The target was Elongin-A.

Target sequence: MPERKRKAPTLVDLCVNVAISHVRYLGDVGETDLLLLDRILPHCTLDQLMHVEKSTVGRDLSPVTDKLWKRFYELQFGEANANLAIERMSRCKASFRWRDLYEAKLKVIAKQEDEAVARLRQSYKKEDTSMFFFYFAYLCFIAYCYDL

Starting minibinder: MSFLRLSKDKEAQDVFQLVLKMPEQAGDSKGSEIINELISELEKFDSPDAKQYISDLREYLKSN

Folding the sequences together gives this model.
């Protein structure tokens, strides 16, 4: 409890805390030590992490960011889907970055939604054009409401 | 000042330089908020190194 035994934080701790408080402004992290980035980058949102990686050209940040992308994958698609991805990589002896898996998963979902809409539109054309417009509008509304 | 490197503390210098790059991303007015927060935290230290960093940061604010 005693504030009298408290030593001042190190200059490293002070600077790290300031960086964390303003993580939204991070871009190119240059050659900053990965151990320091490991303390700072976990505080990024998905968009902020993407910006940091995009802005940091010529350096592979995956040693500290890959676990953060795994976390985002789990939050967006669930642990079951993340575990399936792990099993698939193990069976195929493949190693992919979680950012690449995240982006690929988004593409698969978008394609499945486009195909489902297209099949419904094709089936509906054989019945009635006026019913098509009503039905299509309803299905598009449902798809958009539950897709994000 | 010969203390700009914090003697041999490379980690402190690395993260200090990272914080200094944030104003470039944030724009001049929001960058000054970041630098002023760093100054405020450094003022809690009682050391010649911290005083030198505060002086350098204040001069940085004047040029930006």
């Amino acid at each position: 409890m005693p504030e009298r035994k408290r030593k001042a934080p190190t200059l490293v701790d002070l600077c790290v805390n300031v960086a964390i408080s303003h993580v939204r402004y991070l871009g190119d992290v240059g050659e900053t030590d990965l151990l320091l980035l490991d303390r700072i980058l976990p505080h990024c949102t998905l968009d902020q992490l993407m910006h940091v990686e995009k802005s940091t050209v010529g350096r592979d940040l995956s040693p500290v960011t890959d676990k953060l992308w795994k976390r985002f994958y789990e939050l967006q698609f669930g642990e079951a889907n993340a575990n399936l991805a792990i099993e698939r990589m193990s069976r195929c002896k493949a190693s992919f970055r979680w950012r690449d898996l995240y982006e690929a998963k988004l593409k698969v979902i978008a394609k499945q939604e486009d195909e489902a809409v297209a099949r419904l539109r094709q089936s509906y054309k054989k019945e009635d054009t006026s019913m098509f417009f009503f039905y299509f509008a309803y299905l598009c509304f449902i798809a958009y409401c539950y897709d994000l | 000042m010969s203390f700009l490197r914090l003697s041999k503390d490379k980690e402190a210098q690395d993260v200090f330089q990272l914080v200094l790059k944030m104003p470039e991303q944030a724009g001049d007015s929001k960058g000054s908020e970041i630098i002023n927060e760093l100054i405020s935290e450094l003022e809690k230290f009682d050391s010649p190194d911290a005083k030198q960093y505060i002086s350098d940061l204040r001069e940085y604010l004047k040029s930006n």

All structures and outcomes here were computed rather than measured, with each edit's effect inferred from a predicted interface.

The first design made two edits to the starting binder, the initial baseline: Asp9Phe and Leu18Lys, both in helix 1. Asp9 had grazed target Val12, while Leu18 had rested against target Leu26 and Val29. The pair was annotated as strongly reducing predicted affinity. No reliable pose emerged. Placing a charge against two greasy side chains was a plausible cause, though the edits were not separated.

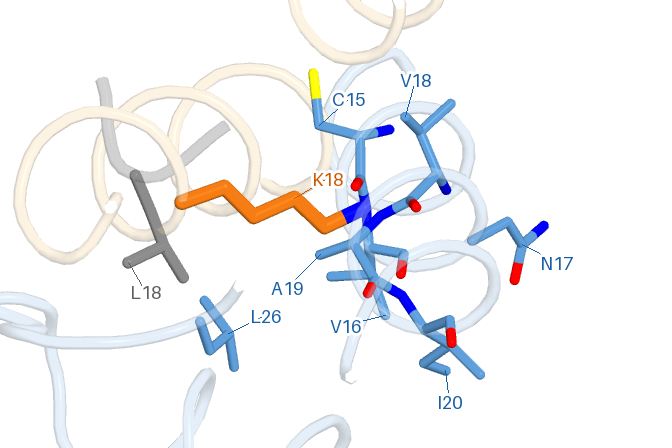
Leu18Lys near target Leu26 and Ala19, with the old side chain gray, the new one orange and target residues blue. In every panel, a dashed line is a polar contact in that particular model; only those that persist from model to model count as bonds in the text.

The next design combined Val19Asp in helix 1 with Glu41Trp in helix 2. Val19 had touched target Cys15 and Ala19, and Glu41 had touched target Leu14. The call was that predicted binding went sharply down. The binder could not be placed with confidence, perhaps because burying aspartate is costly, or because tryptophan needed too much room.

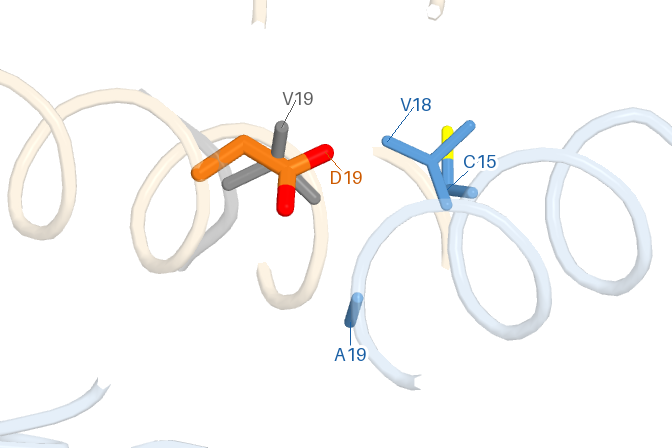
Val19Asp beside target Cys15, Val18 and Ala19.

Asp9Glu lengthened the helix 1 acid that had brushed target Val12. Put simply, the binder was expected to stick less tightly. There was no dependable pose, and so faint an original contact did not explain why one extra methylene mattered.

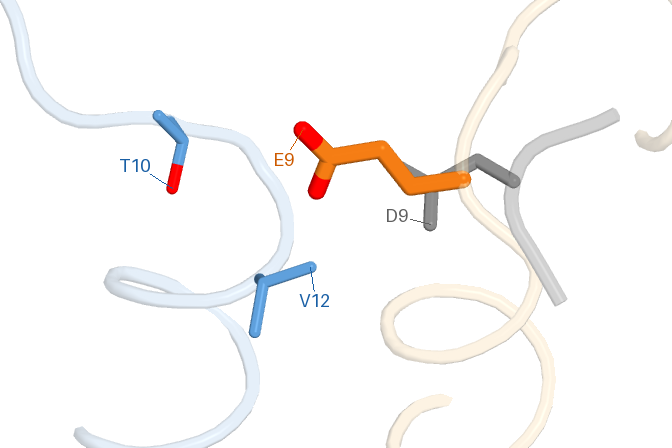
Asp9Glu near target Thr10 and Val12.

Glu41Asp shortened the helix 2 acid that had leaned on target Leu14. It was flagged as probably indistinguishable from the baseline in predicted binding. Aspartate only skimmed target Leu14 and Val18, suggesting that glutamate's packing had contributed little. The edit was not kept.

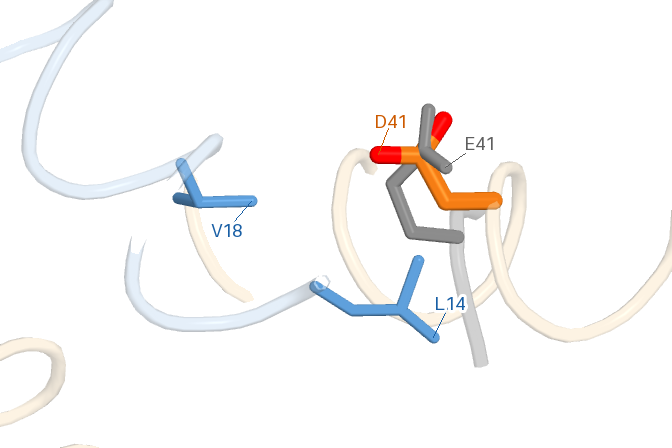
Glu41Asp beside target Leu14 and Val18.

Glu37Lys reversed a charge in helix 2, where glutamate had both touched and hydrogen-bonded to target His22. The computed binding call was essentially unchanged relative to the baseline. Lysine kept the packing but lost the hydrogen bond, which implied that this bond was dispensable. The starting binder remained the baseline.

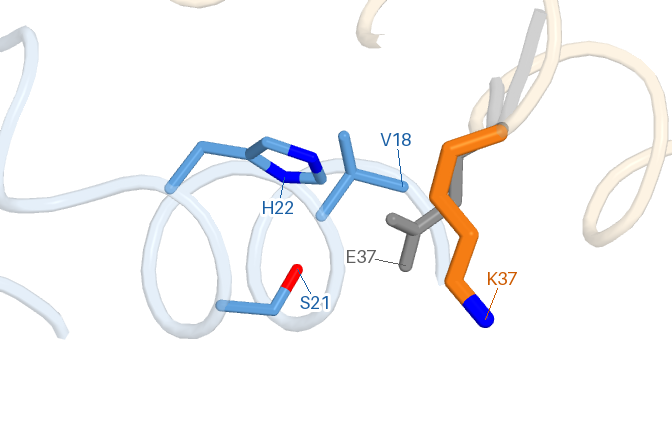
Glu37Lys near target Val18, Ser21 and His22.

Glu37His and Glu41Gln replaced both of those acids, which had contacted target His22 and Leu14, respectively. The predicted outcome was a more stable complex, and this design became the baseline. His37 hydrogen-bonded to target His22, Gln41 still met target Leu14, and both reached target Val18. Binder Val19 also gained contact with that valine, while binder Leu42 lost target Leu14. Neutral side chains may have covered this hydrophobic patch more comfortably than acids, but neither edit could be credited alone.

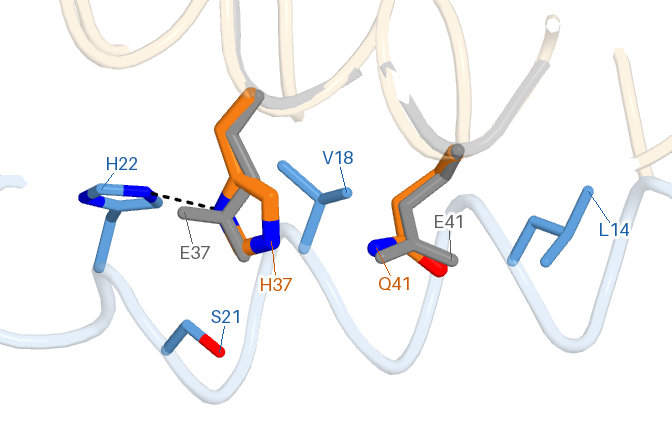
Glu37His and Glu41Gln with target Leu14, Val18 and His22.

Leu38Arg changed a helix 2 leucine that now lay against target Val18. Its annotation was a large loss of predicted affinity. No trustworthy pose was found, probably because arginine's long, charged side chain prefers water to a nonpolar surface.

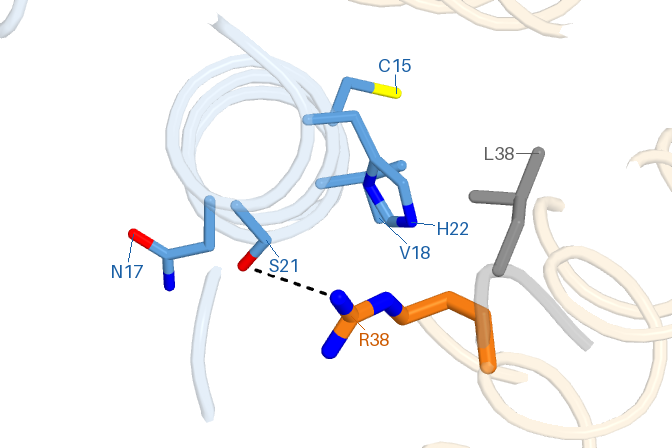
Leu38Arg near target Cys15, Val18 and His22.

Glu11Leu and Leu18Tyr came together in helix 1. Glu11 had touched target Leu36 and sat near the like charge of target Asp33, while Leu18 had contacted target Leu26 and Val29. Here the call was that modelled binding fell steeply. The pose was uncertain. Any relief from removing the repulsion may have been outweighed by fitting a broad, polar-tipped ring into leucine's place.

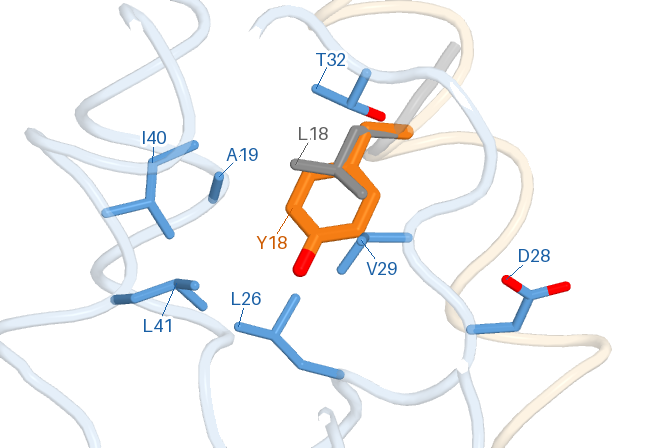
Leu18Tyr among target Leu26, Asp28 and Val29.

Ala26Val enlarged a small helix 1 residue that had rested on target Tyr25. In plain terms, the binder was predicted to stick about as before. Valine kept that contact, binder Gln25 gained packing and a backbone hydrogen bond at target Gly27, and binder Glu33 met target His22. The added contacts brought no evident benefit, and alanine stayed.

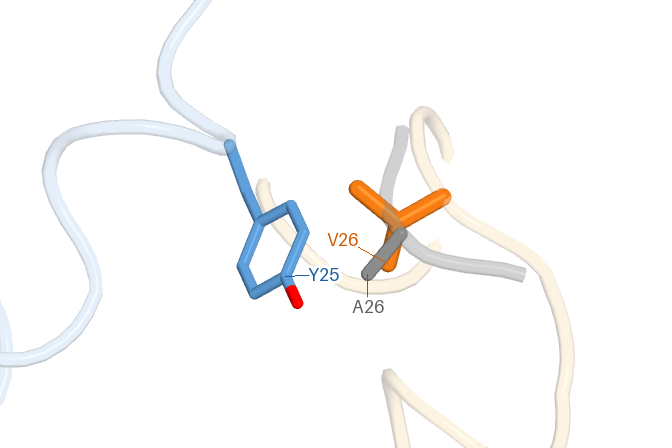
Ala26Val beside target Tyr25.

Phe16Val swapped out a helix 1 aromatic ring that had pressed on target Cys15. The prediction flagged it as probably much tighter than the baseline, and it was carried forward. Valine scarcely reached that cysteine, but binder Leu38 now packed against it, and binder Glu11 gained target Val12. Removing bulk may have let both helices settle against the target, showing how one position can give up contact to the benefit of others.

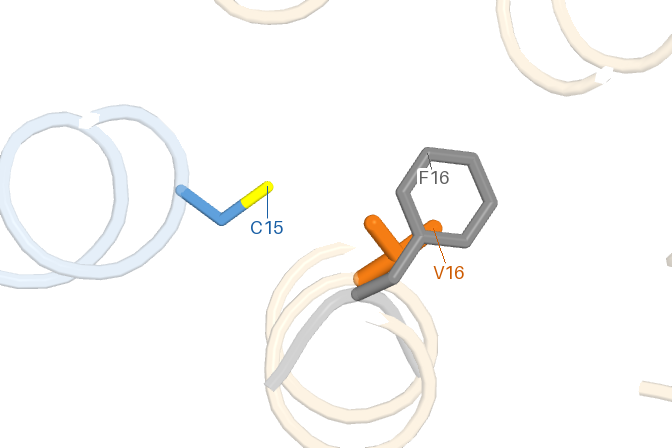
Phe16Val beside target Cys15.

Lys30Asp and Leu42Glu put two acids into helix 2. Lys30 had lain against target Tyr25, and Leu42 had lightly touched target Leu11 and Cys15. Computed binding was called greatly weakened relative to the baseline. No convincing pose remained. Aspartate lacks lysine's long hydrocarbon stem, and a charge at position 42 may have disturbed the binder's own hydrophobic packing.

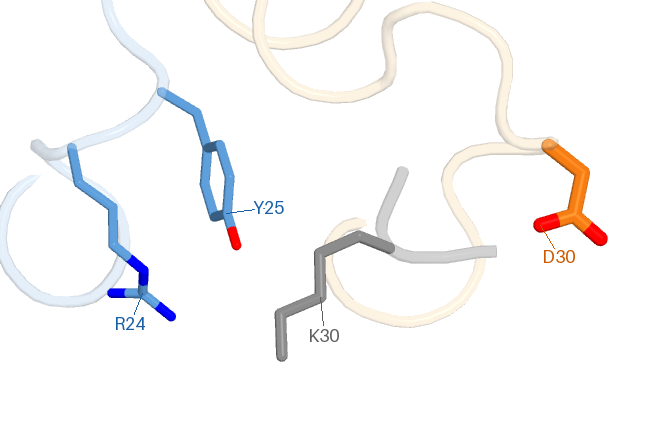
Lys30Asp near target Arg24 and Tyr25.

Gln25Tyr in helix 1 was paired with Lys30Met in helix 2. Both old residues had touched target Tyr25, and Gln25 had also met target Gly27 and hydrogen-bonded to target His51. The modelled outcome was a less stable complex. Methionine preserved lysine's contact. The new tyrosine kept target Gly27 and bonded to the backbone of target Asp28, which perhaps did not repay the loss of glutamine's other contacts, although methionine could have shared the blame.

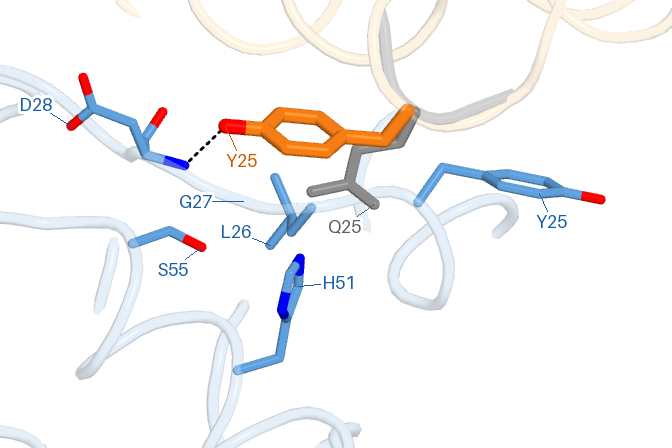
Gln25Tyr with target Tyr25, Gly27, Asp28 and His51.

Ala26Phe placed a ring where alanine had touched target Tyr25. This edit was annotated as strongly affinity-reducing in the prediction. Phenylalanine contacted target Tyr25 and His51, but binder Gln25 lost its packing on the former and its hydrogen bond to the latter. The site apparently had room for valine, whereas a ring displaced a useful neighbour.

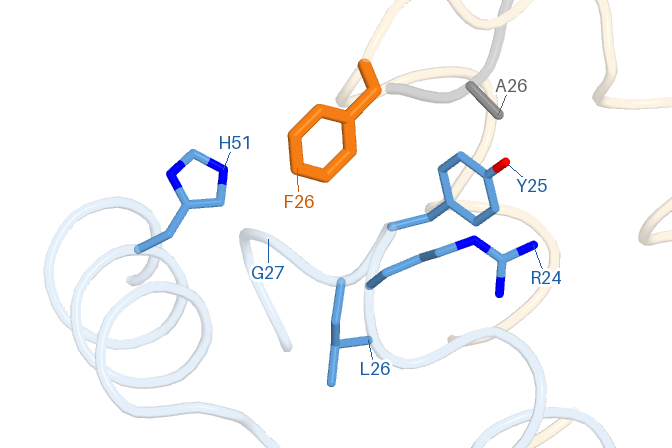
Ala26Phe near target Tyr25, Gly27 and His51.

Leu18Ile moved the branch point of the side chain nestled against target Leu26 and Val29. The call for predicted binding was down. Isoleucine kept target Val29 but traded target Leu26 for Thr32, which binder Asp14 also came to touch. Since size and hydrophobicity hardly changed, leucine's particular shape probably mattered.

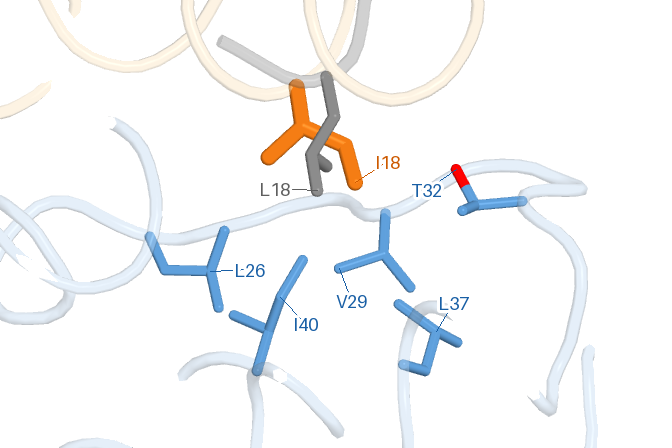
Leu18Ile among target Leu26, Val29 and Thr32.

Glu11Lys and Leu38Val altered helices 1 and 2. Glu11 had contacted target Val12 and Leu36 near target Asp33, and Leu38 had covered target Cys15 and Val18. Simply put, the binder was expected to hold on far less tightly. It had no reliable pose. Lysine might have attracted the nearby acid, but the shorter valine may have left a gap, and the two effects could not be disentangled.

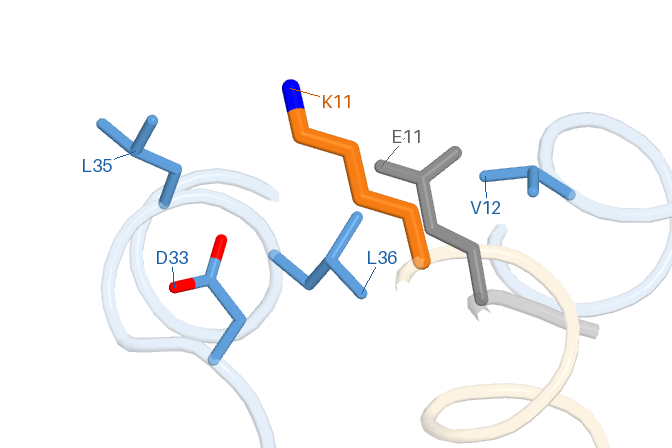
Glu11Lys near target Val12, Asp33 and Leu36.

Leu18Asp and Ala26Tyr edited the helix 1 leucine on target Leu26 and Val29 and the alanine on target Tyr25. The pair was flagged as probably far looser than the baseline in predicted binding. Its placement was unresolved. Either edit could have been responsible, since one put a charge on a hydrophobic patch and the other put a ring where phenylalanine had fared poorly.

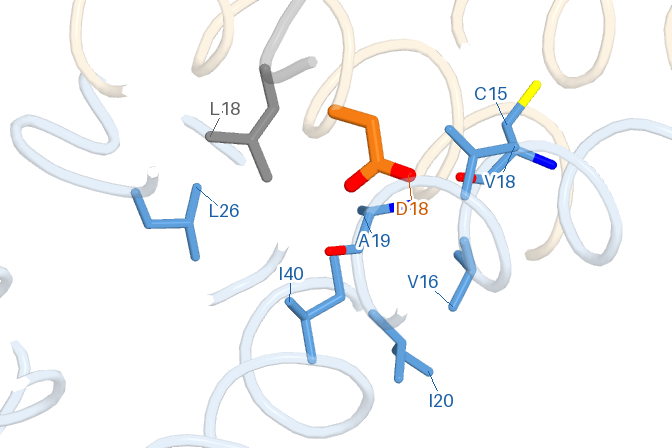
Leu18Asp near target Ala19, Leu26 and Ile40.

Asp14Gln and Val19Ile lengthened two helix 1 residues. Asp14 had only grazed target Thr32, Asp33 and Leu36, while Val19 had sat on target Val18 and Ala19. The computed binding call was improved relative to the baseline, and both edits were kept. Gln14 hydrogen-bonded to the backbone of target Asp33 and packed against target Leu36, and Ile19 retained valine's partners. Removing an acid near another acid may have helped, as may fuller hydrophobic packing, but neither edit was tested alone.

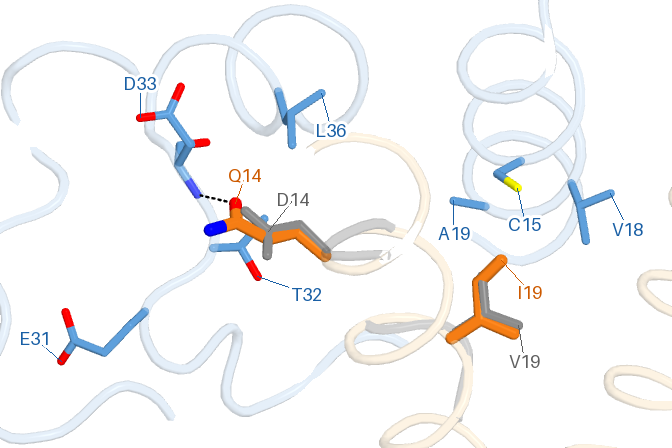
Asp14Gln and Val19Ile with target Val18, Ala19, Asp33 and Leu36.

Val16Gly and Gln25Asn trimmed two helix 1 residues. Val16 had brushed target Cys15, and Gln25 had engaged target Tyr25, Gly27 and His51. The predicted outcome was a much less stable complex. Glycine made no lasting target contact, and asparagine exchanged glutamine's contacts for a hydrogen bond to the backbone of target Tyr25. Binder Ile19 gained target Cys15, while binder Glu11 came near the like charge of target Asp33. Glycine may have loosened the helix, and asparagine may have lacked the necessary reach.

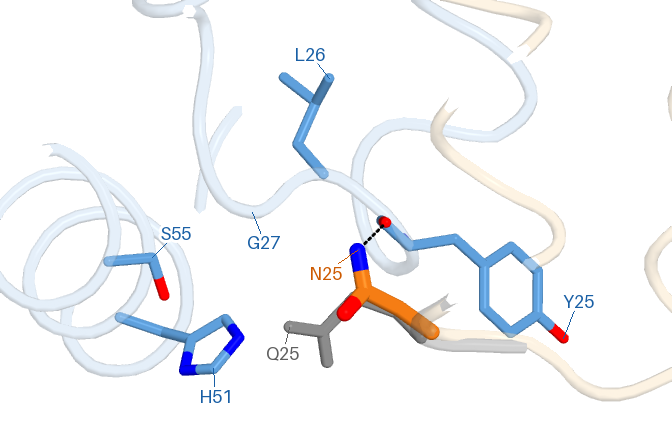
Gln25Asn near target Tyr25, Gly27 and His51.

Val16Ile added one carbon to the helix 1 side chain that had just reached target Cys15. It was annotated as roughly neutral for predicted affinity. Isoleucine made fuller contact with the cysteine, suggesting that a modest branched residue sufficed however closely it packed. Valine was retained.

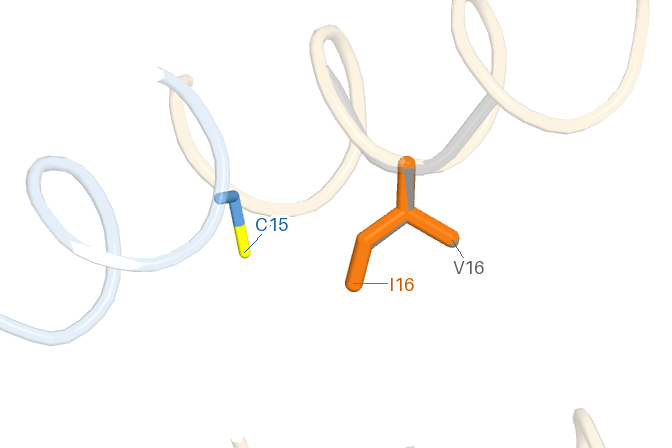
Val16Ile beside target Cys15.

The best design overall carried Asp14Gln, Phe16Val, Val19Ile, Glu37His and Glu41Gln. It had a confidently modelled interface and was predicted to bind far better than the starting binder.

Final sequence: MSFLRLSKDKEAQQVVQLILKMPEQAGDSKGSEIINHLISQLEKFDSPDAKQYISDLREYLKSN

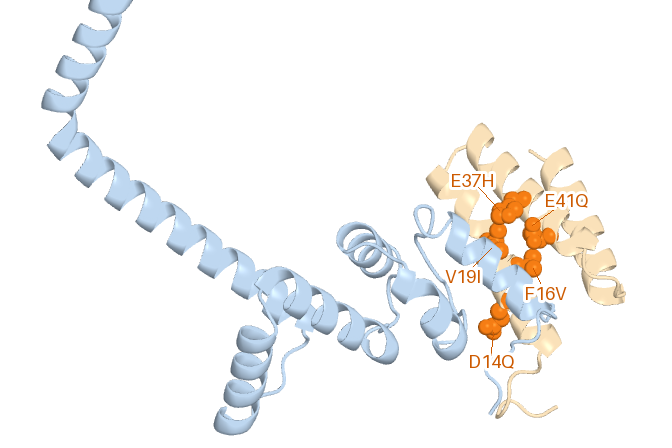
The final complex, with the target pale blue, the binder pale orange and side chains that differ from the start as orange spheres.

For this target, the predictions favored a hydrophobic centre built from binder Val15, Leu18, Ile19, Met22 and Leu38, covering target Cys15, Val18, Ala19, Leu26 and Val29. Position 18 preferred leucine even over isoleucine, and position 16 did better with valine or isoleucine than with phenylalanine. Binder Ile34, Phe45 and Tyr53 extended the packing, although they, like Val15 and Met22, were never varied.

Around that centre, the predictions favored neutral polar side chains on the binder: glutamine at 14 to reach the backbone of target Asp33, glutamine at 25 to reach target His51, and histidine at 37 together with glutamine at 41 over target Val18. Position 26 suited something small, such as alanine or valine, against target Tyr25.

They disfavored arginine at binder position 38, a ring at 26 and glutamate at 9. Charges at 18, 19 or 42 and glycine at 16 also looked worth avoiding, though that evidence came only from paired edits. An added contact was by itself no assurance of tighter predicted binding, especially when it displaced an existing one.